# Editing a nanobody against an acyl carrier protein

The binder covers a mostly helical surface on the acyl carrier protein from Chitinimonas, where a short helix near the start of the chain lies beside the helix near its end. This surface mixes hydrophobic, polar and charged side chains. All structures and outcomes here come from computation, and no affinity has been measured.

Target sequence: MPSLHDFSGKLLGFISRSFLDGDKQLTVETPLMELNILDSVSVFDIVDFISTEYRIRIPLEEIHPANFHSVVRLEELIFRLADGESGK

Starting nanobody sequence: QVKLQESGGGLVQPGESLTLSCAVSVRLGSRVLYGWYRQAPGKQREMVASITSGGTADYLDSVKGRFTVSRDNTKNTVKLQMNSLKPEDTAIYYCNALHLVSGRRYDYWGQGTQVTVSS

Co-folded model of the target and the binder:
Amino acid sequence: MPSLHDFSGKLLGFISRSFLDGDKQLTVETPLMELNILDSVSVFDIVDFISTEYRIRIPLEEIHPANFHSVVRLEELIFRLADGESGK
Amino acid sequence: QVKLQESGGGLVQPGESLTLSCAVSVRLGSRVLYGWYRQAPGKQREMVASITSGGTADYLDSVKGRFTVSRDNTKNTVKLQMNSLKPEDTAIYYCNALHLVSGRRYDYWGQGTQVTVSS
Repeated sequence: MPSLHDFSGKLLGFISRSFLDGDKQLTVETPLMELNILDSVSVFDIVDFISTEYRIRIPLEEIHPANFHSVVRLEELIFRLADGESGK
Repeated sequence: QVKLQESGGGLVQPGESLTLSCAVSVRLGSRVLYGWYRQAPGKQREMVASITSGGTADYLDSVKGRFTVSRDNTKNTVKLQMNSLKPEDTAIYYCNALHLVSGRRYDYWGQGTQVTVSS
């Protein structure tokens, strides 16, 4: 089972390398959609990263701006999916 | 304020077992990752085991099969069963809870408990 303890750090690194040429100013609260760091195409790169690294499949109904607002929002989604929670 | 308090550390011989316990002062509910970390002198702190609020556990490769993390929701505790202890397991062990609420990341740590495995 892939460990979730390093999720935020690994995702920050991926976003920095993939979309920001290694810029180090990113935090877990950075509003990724509002700052145009993520767009409709790069969201699916993140989905693919999460599937590959953590073996967690994000359902299509969860792929929307609120969940991709920031790394911490994505972390909340992943914790929920890993627990199998519905309606929480 | 959430407080974490570890207990159960001590001095043991190689091959022996210890059970660490972490009392969590309030019920955190869902979206929590509980963890046990350890830090030996001169080394970086490393994750040893983690368990989600839903019961999914994960382990450092070197402790797989020897250590088991578990939760008791009724007693609001997180436990680490450590079997077949080796001198390499000597460290201060810390309880951690990572709680995610409304886009905020709350990271809580205990004070640590010493585990020493004689060589």

The binder is a 119-residue nanobody with three variable loops, CDR1, CDR2 and CDR3. Residues are numbered sequentially along each chain, not by an antibody scheme. Each variant is compared with the parent sequence, meaning the best design up to that point.

## 1. S53E

The binder's S53, in CDR2, hydrogen-bonds to the target's D83. Is S53E predicted to strengthen binding?

Result: No, predicted binding stays about the same, and the edit is not kept. The glutamate only grazes D83, while the binder's R31 gains contact with the target's E76. The serine's hydrogen bond appears dispensable.

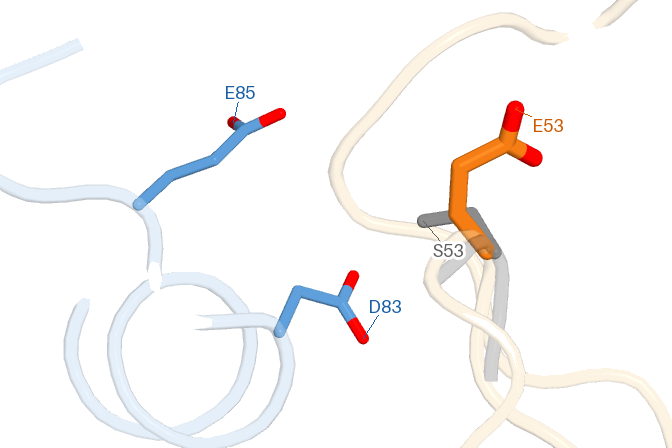
S53E near the target's D83 and E85, with the old side chain gray, the new one orange and target residues blue. Throughout, dashed lines are the polar contacts of just the one model drawn; the description keeps to bonds found in a majority of the models.

## 2. S53Y and R105F

Besides the bond from S53 to the target's D83, the binder uses R105 in CDR3 for a hydrogen bond to the target's S8 and a salt bridge with its E75. Would ordering S53Y with R105F give me a better predicted binder?

Result: No, a far worse one, with no reliable binding pose. Phenylalanine can make neither of the arginine's polar bonds, a plausible cause, although the tyrosine may contribute.

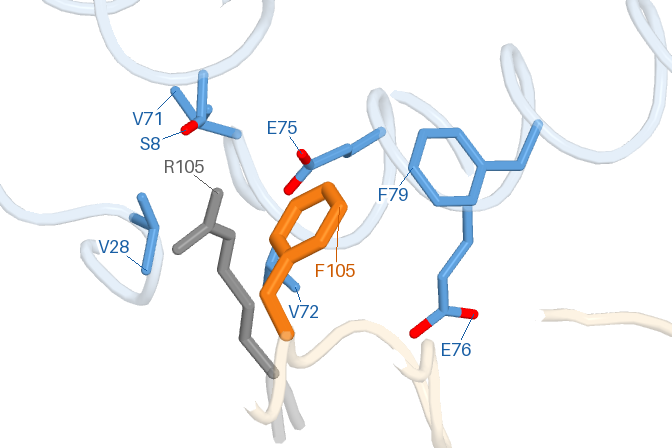
R105F overlaid on the parent's pose, near target residues including S8, V28 and E75.

## 3. L98N

The binder's L98, in CDR3, rests against the target's F79. Is the L98N variant a weaker or stronger predicted partner?

Result: Much weaker, it appears, and the complex cannot be modelled with confidence. Asparagine is close to leucine in size, but its polar amide is probably a poor substitute for hydrocarbon against a phenyl ring.

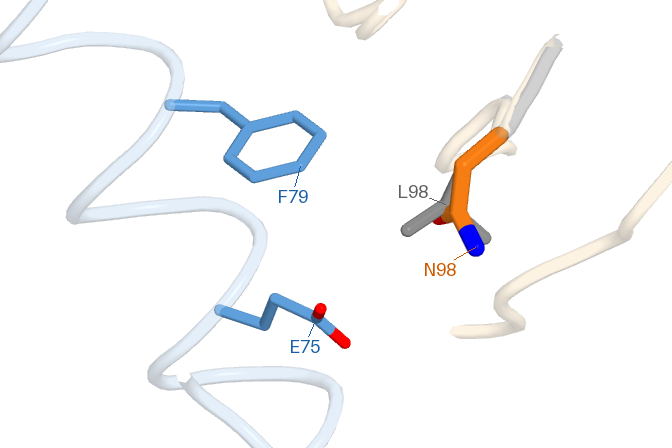
L98N overlaid on the parent's pose, with the target's E75 and F79.

## 4. R105N

This edit alone replaces the binder arginine that bonds to the target's S8 and E75. Can I order R105N without expecting to lose binding?

Result: No, predicted binding drops sharply, and no dependable pose emerges. Asparagine can form hydrogen bonds, but it is short and neutral. The site likely needs arginine's reach, its positive charge, or both.

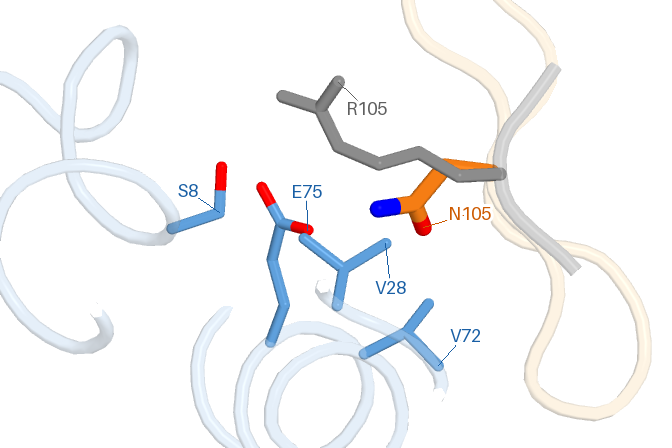
R105N overlaid on the parent's pose, with the target's S8, V28, V72 and E75.

## 5. T52K and R105H

The binder's T52, in CDR2, hydrogen-bonds to the target's D83, and R105 bridges the target's S8 and E75. How does predicted affinity change with T52K and R105H?

Result: It falls steeply, and the binder's placement is uncertain. Histidine is shorter than arginine and mostly uncharged at neutral pH, so it probably loses the salt bridge. The lysine's effect cannot be separated out.

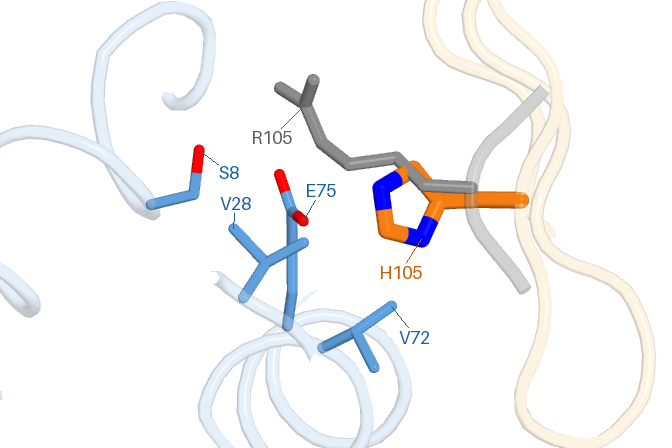
R105H overlaid on the parent's pose, with the target's S8, V28, V72 and E75.

## 6. L33Y and G54M

The binder's L33, in CDR1, nestles against the target's L4, H5 and F79. In CDR2, the backbone of G54 hydrogen-bonds to the target's D83. Are L33Y and G54M together predicted to strengthen binding?

Result: No, predicted binding gets weaker, without a trustworthy pose. Tyrosine may crowd the leucine's space, or methionine may disturb a loop shape that glycine permits.

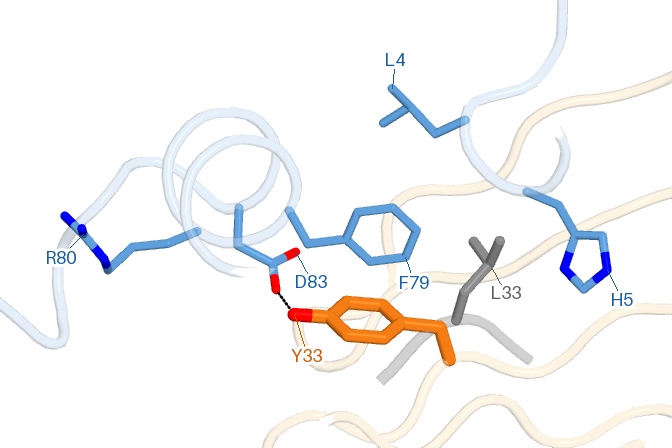
L33Y with the target's L4, H5, F79, R80 and D83.

## 7. S53K

The binder's S53 still hydrogen-bonds to the target's D83. Would ordering S53K give me a better predicted binder?

Result: No, an equivalent one, so the parent sequence stands. Lysine could in principle pair with D83, but it makes only faint contact. Since glutamate fares similarly, charge seems to matter little here.

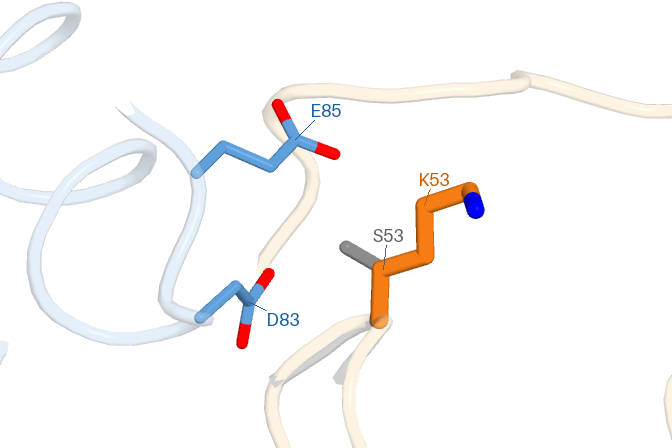
S53K with the target's D83 and E85.

## 8. R31K and D58E

The binder's R31, in CDR1, brushes the target's E76, F79 and D83, while D58 in CDR2 lies against the target's S3. Is the variant with R31K and D58E a weaker or stronger predicted partner?

Result: Stronger, it appears, and it becomes the parent sequence. K31 only skims the target's E76 and F79, and E58 skims its first four residues. Elsewhere, the binder's L98 and D107 gain contacts with the target's H5, M47 loses one, and R105 settles against the target's S8. The benefit may come from this reseating, and neither edit can be credited alone.

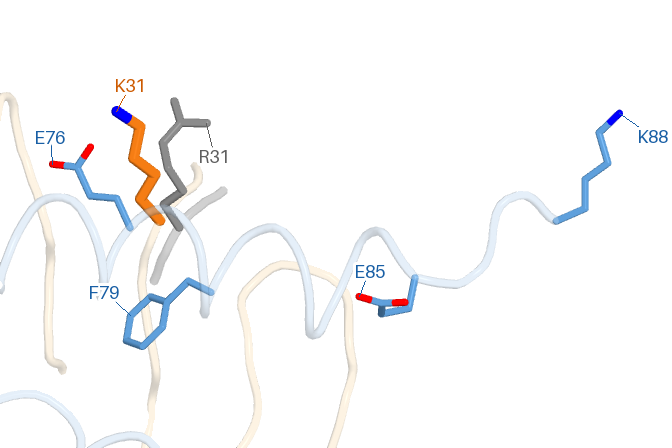
R31K with the target's E76, F79, E85 and K88.

## 9. S53A and R105Y

In the new parent sequence, S53 is only just in contact with the target's D83. The binder's R105 bonds to the target's S8, E75 and H5 backbone, and also lies against its V28. Can I order S53A with R105Y without expecting to lose binding?

Result: No, predicted binding drops severely, and the pose is unresolved. Position 53 has tolerated other edits, so suspicion falls on tyrosine, whose neutral ring is unlikely to reproduce the arginine's network.

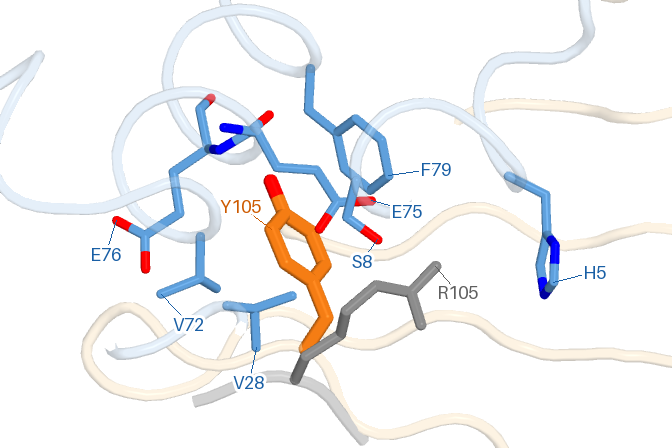
R105Y overlaid on the parent's pose, near target residues including H5, S8, V28 and E75.

## 10. L100F

The binder's L100, in CDR3, sits against the target's E75, E76 and F79. What does L100F do to predicted affinity?

Result: It falls a long way, and no convincing pose is found. Phenylalanine is still hydrophobic, but its rigid ring may be too bulky to fit so close to the helix.

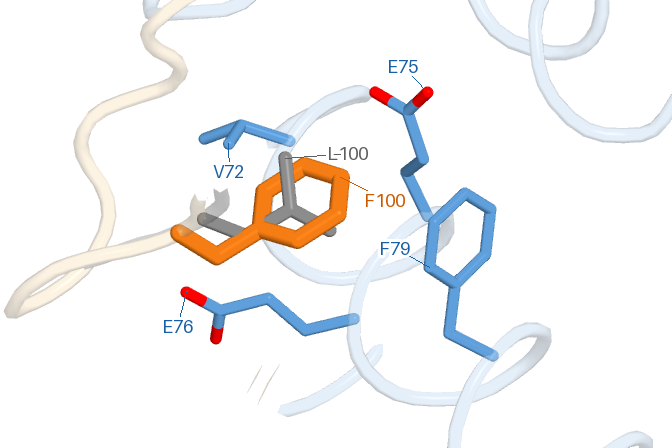
L100F with the target's V72, E75, E76 and F79.

## 11. T52F and T56L

The binder's T52 and T56, both in CDR2, hydrogen-bond to the target's D83, and T56 also bonds to the backbone of the target's A82. Are T52F and T56L together predicted to strengthen binding?

Result: Yes, predicted binding strengthens, and both edits are carried forward. F52 spreads across the target's L4, F79, A82 and D83, while L56 leans on A82. Covering this largely hydrophobic patch seems worth more than the lost hydrogen bonds, though each edit's share is unknown.

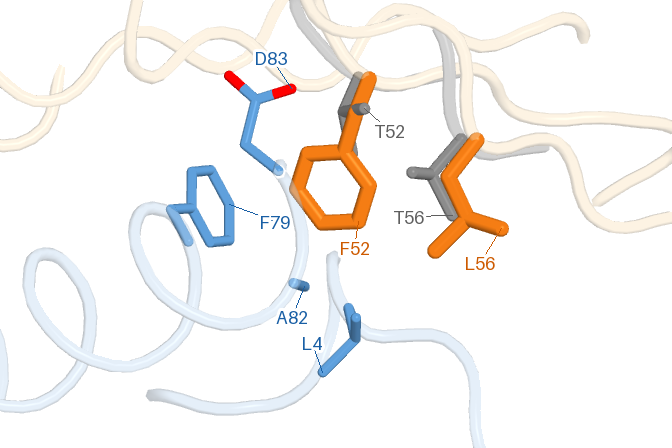
T52F and T56L with the target's L4, F79, A82 and D83.

## 12. L33F

The binder's L33 remains tucked against the target's L4, H5 and F79. Would ordering L33F give me a better predicted binder?

Result: No, a far worse one. The ring touches the same residues, and the binder's K31 gains contacts. However, the binder's Y37 leaves the target's H5, L98 leaves F79, and R105 loses its bond to the H5 backbone. The larger side chain may wedge its neighbors away from the target.

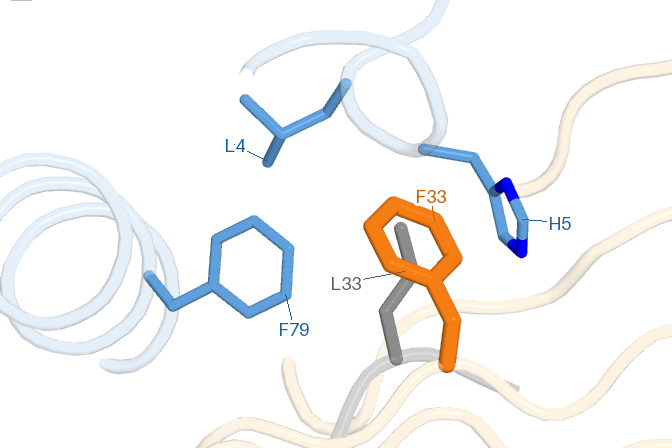
L33F with the target's L4, H5 and F79.

## 13. L33F and S53R

In the parent sequence, L33 contacts the target's L4, H5 and F79, and S53 hydrogen-bonds to the target's D83. Is the variant with L33F and S53R a weaker or stronger predicted partner?

Result: Much weaker, it appears, with no credible pose. L33F alone is enough to cause a large predicted loss, and an arginine near D83 does not rescue it.

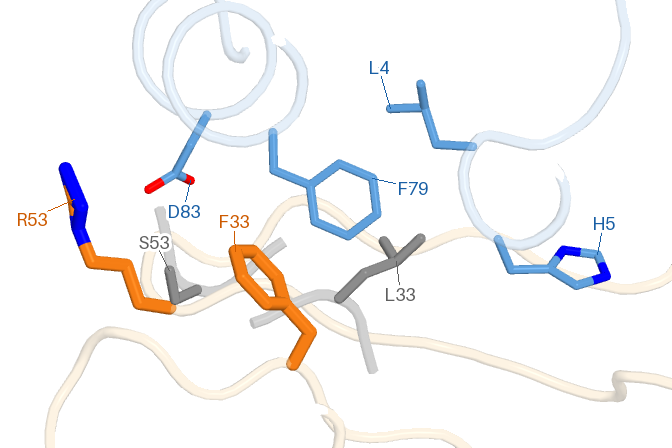
L33F and S53R with the target's L4, H5, F79 and D83.

## 14. E58W

The binder's E58 now makes only glancing contact with the target's M1. Can I order E58W without expecting to lose binding?

Result: No, binding is predicted to drop. Tryptophan rests on the target's S3. The binder's Y37, M47 and N96 gain contacts with the target's H5, while D107 loses one. These contacts do not readily explain the decline.

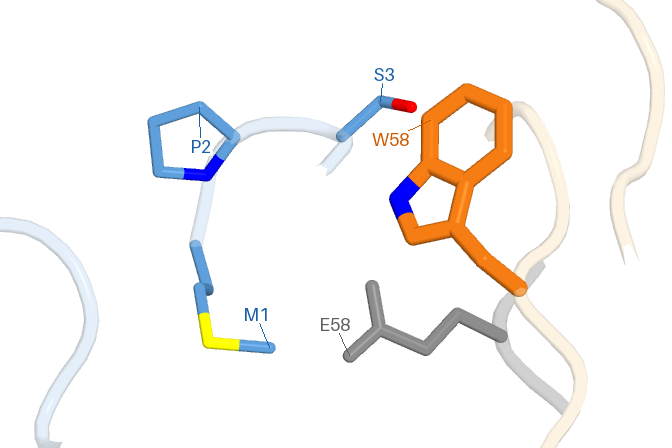
E58W with the target's M1, P2 and S3.

## 15. L33K

The binder's L33 supplies a hydrophobic surface for the target's L4, H5 and F79. How does predicted affinity respond to L33K?

Result: It falls sharply, and the model settles on no secure pose. Lysine probably buries a charge with no acidic partner. Together with the aromatic edits, this suggests that position 33 is sensitive to both shape and polarity.

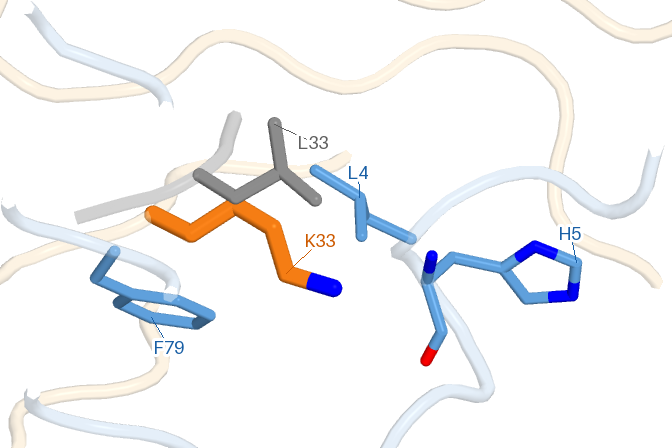
L33K with the target's L4, H5 and F79.

## 16. F52L and L98G

The binder's F52 covers the target's L4, F79, A82 and D83, and L98 contacts the target's H5 and F79. Are F52L and L98G together predicted to strengthen binding?

Result: No, predicted binding gets much weaker. L52 keeps the same partners, but G98 hardly reaches F79. The binder's K31 loses a salt bridge with the target's E76, and R105 loses contacts with H5 and S8, despite gains at M47 and E58. A cavity at 98 is the likelier cause, given L98N, but the smaller residue at 52 may also matter.

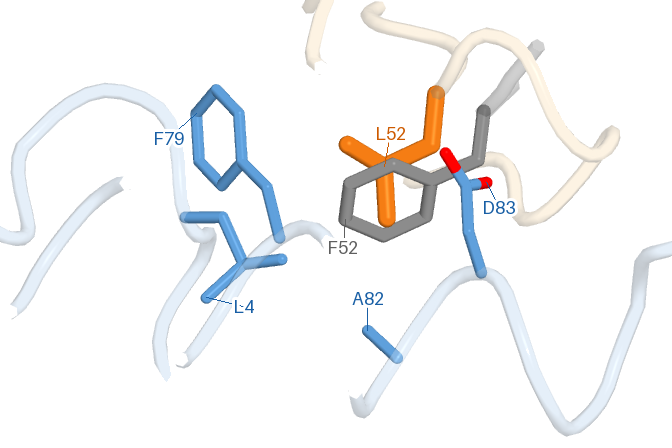
F52L with the target's L4, F79, A82 and D83.

## 17. L100V

The binder's L100 still lies against the target's E75, E76 and F79. Would ordering L100V give me a better predicted binder?

Result: Yes, a better one, which becomes the parent sequence. Valine keeps all of those partners. The binder's K31 gains contact with the target's F79 and R80 and a backbone hydrogen bond to D83, although D107 loses contact with the target's H5. A compact side chain may let the loops sit closer, which also fits the result for phenylalanine.

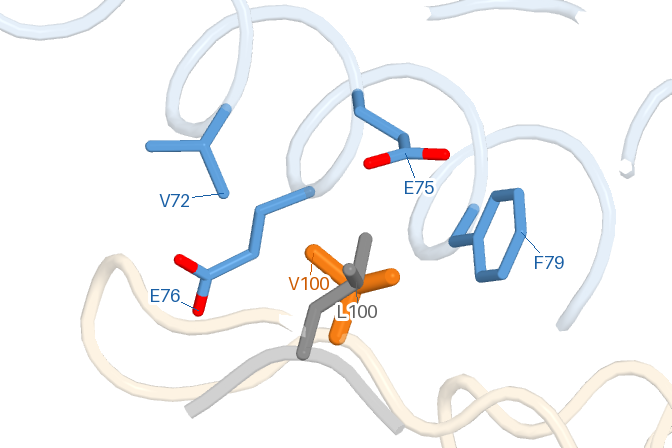
L100V with the target's V72, E75, E76 and F79.

## 18. V101T

The binder's V101, in CDR3, lightly touches the target's E76. Is the V101T variant a weaker or stronger predicted partner?

Result: Stronger, it appears, and the edit is kept. Threonine's contact is just as light. The binder's K31 gains contact with E76, and S53 loses a backbone hydrogen bond to the target's D83. A hydroxyl may suit this acidic edge better than a methyl group, but the contacts leave the reason open.

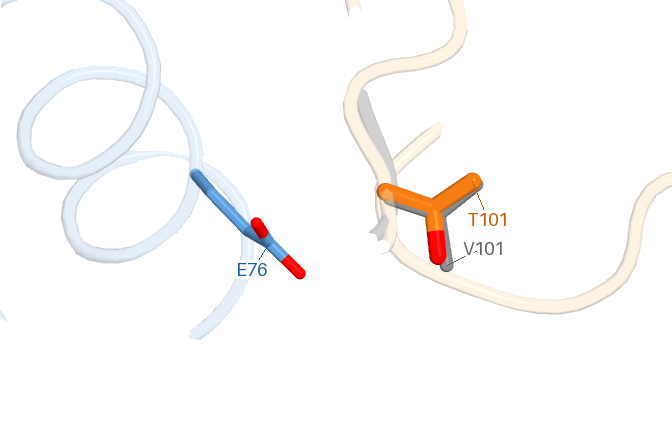
V101T with the target's E76.

## 19. N96H

The binder's N96, at the base of CDR3, hydrogen-bonds to the target's H5. Can I order N96H without expecting to lose binding?

Result: No, predicted binding drops, and the parent sequence stands. The new histidine holds no lasting contact with the target. The binder's K31 shifts from the target's E76 and F79 toward D83, losing its salt bridge, while S30 and M47 gain contacts. The ring probably cannot match the amide's bonding geometry.

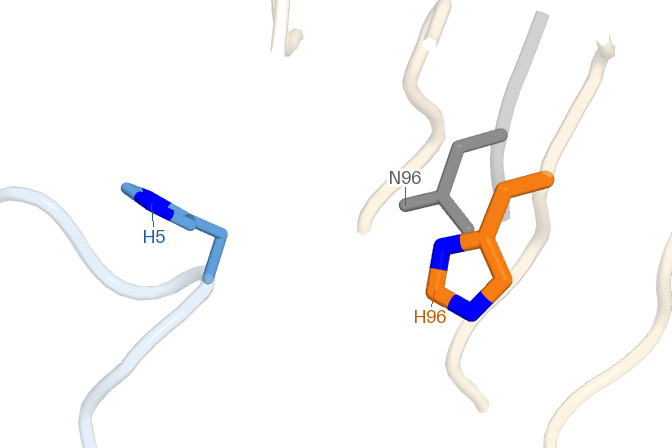
N96H with the target's H5.

## The best design

Variant 18 is the best overall, carrying R31K, T52F, T56L, D58E, L100V and V101T. It is predicted to bind far better than the starting design, with a confidently modelled interface.

Final sequence: QVKLQESGGGLVQPGESLTLSCAVSVRLGSKVLYGWYRQAPGKQREMVASIFSGGLAEYLDSVKGRFTVSRDNTKNTVKLQMNSLKPEDTAIYYCNALHVTSGRRYDYWGQGTQVTVSS

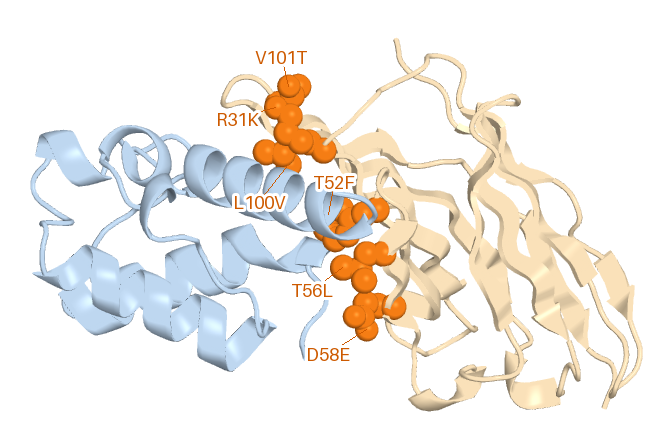
The whole final complex, with the target pale blue, the binder pale orange and side chains that differ from the start as orange spheres.

## What this target wants from a binder

The predictions favor close hydrophobic packing around the target's F79 and neighboring L4 and H5. On the binder, that means leucine at 33 and 98, a compact valine at 100, and phenylalanine at 52, which is supported as a pair with leucine at 56.

Around this core, they favor specific polar partners. The binder's R105 links the target's H5 backbone, S8 and E75, and every variant replacing it fares far worse. The binder's N96 and D107 hydrogen-bond to the target's H5, K31 forms a salt bridge with E76, and the G54 backbone bonds to D83 and S86. Threonine is preferred over valine at binder position 101, while position 53 accepts either charge.

The predictions argue against aromatic rings at binder positions 33 and 100, lysine at 33, polar or very small residues at 98, tryptophan at 58, histidine at 96, and giving up the arginine at 105.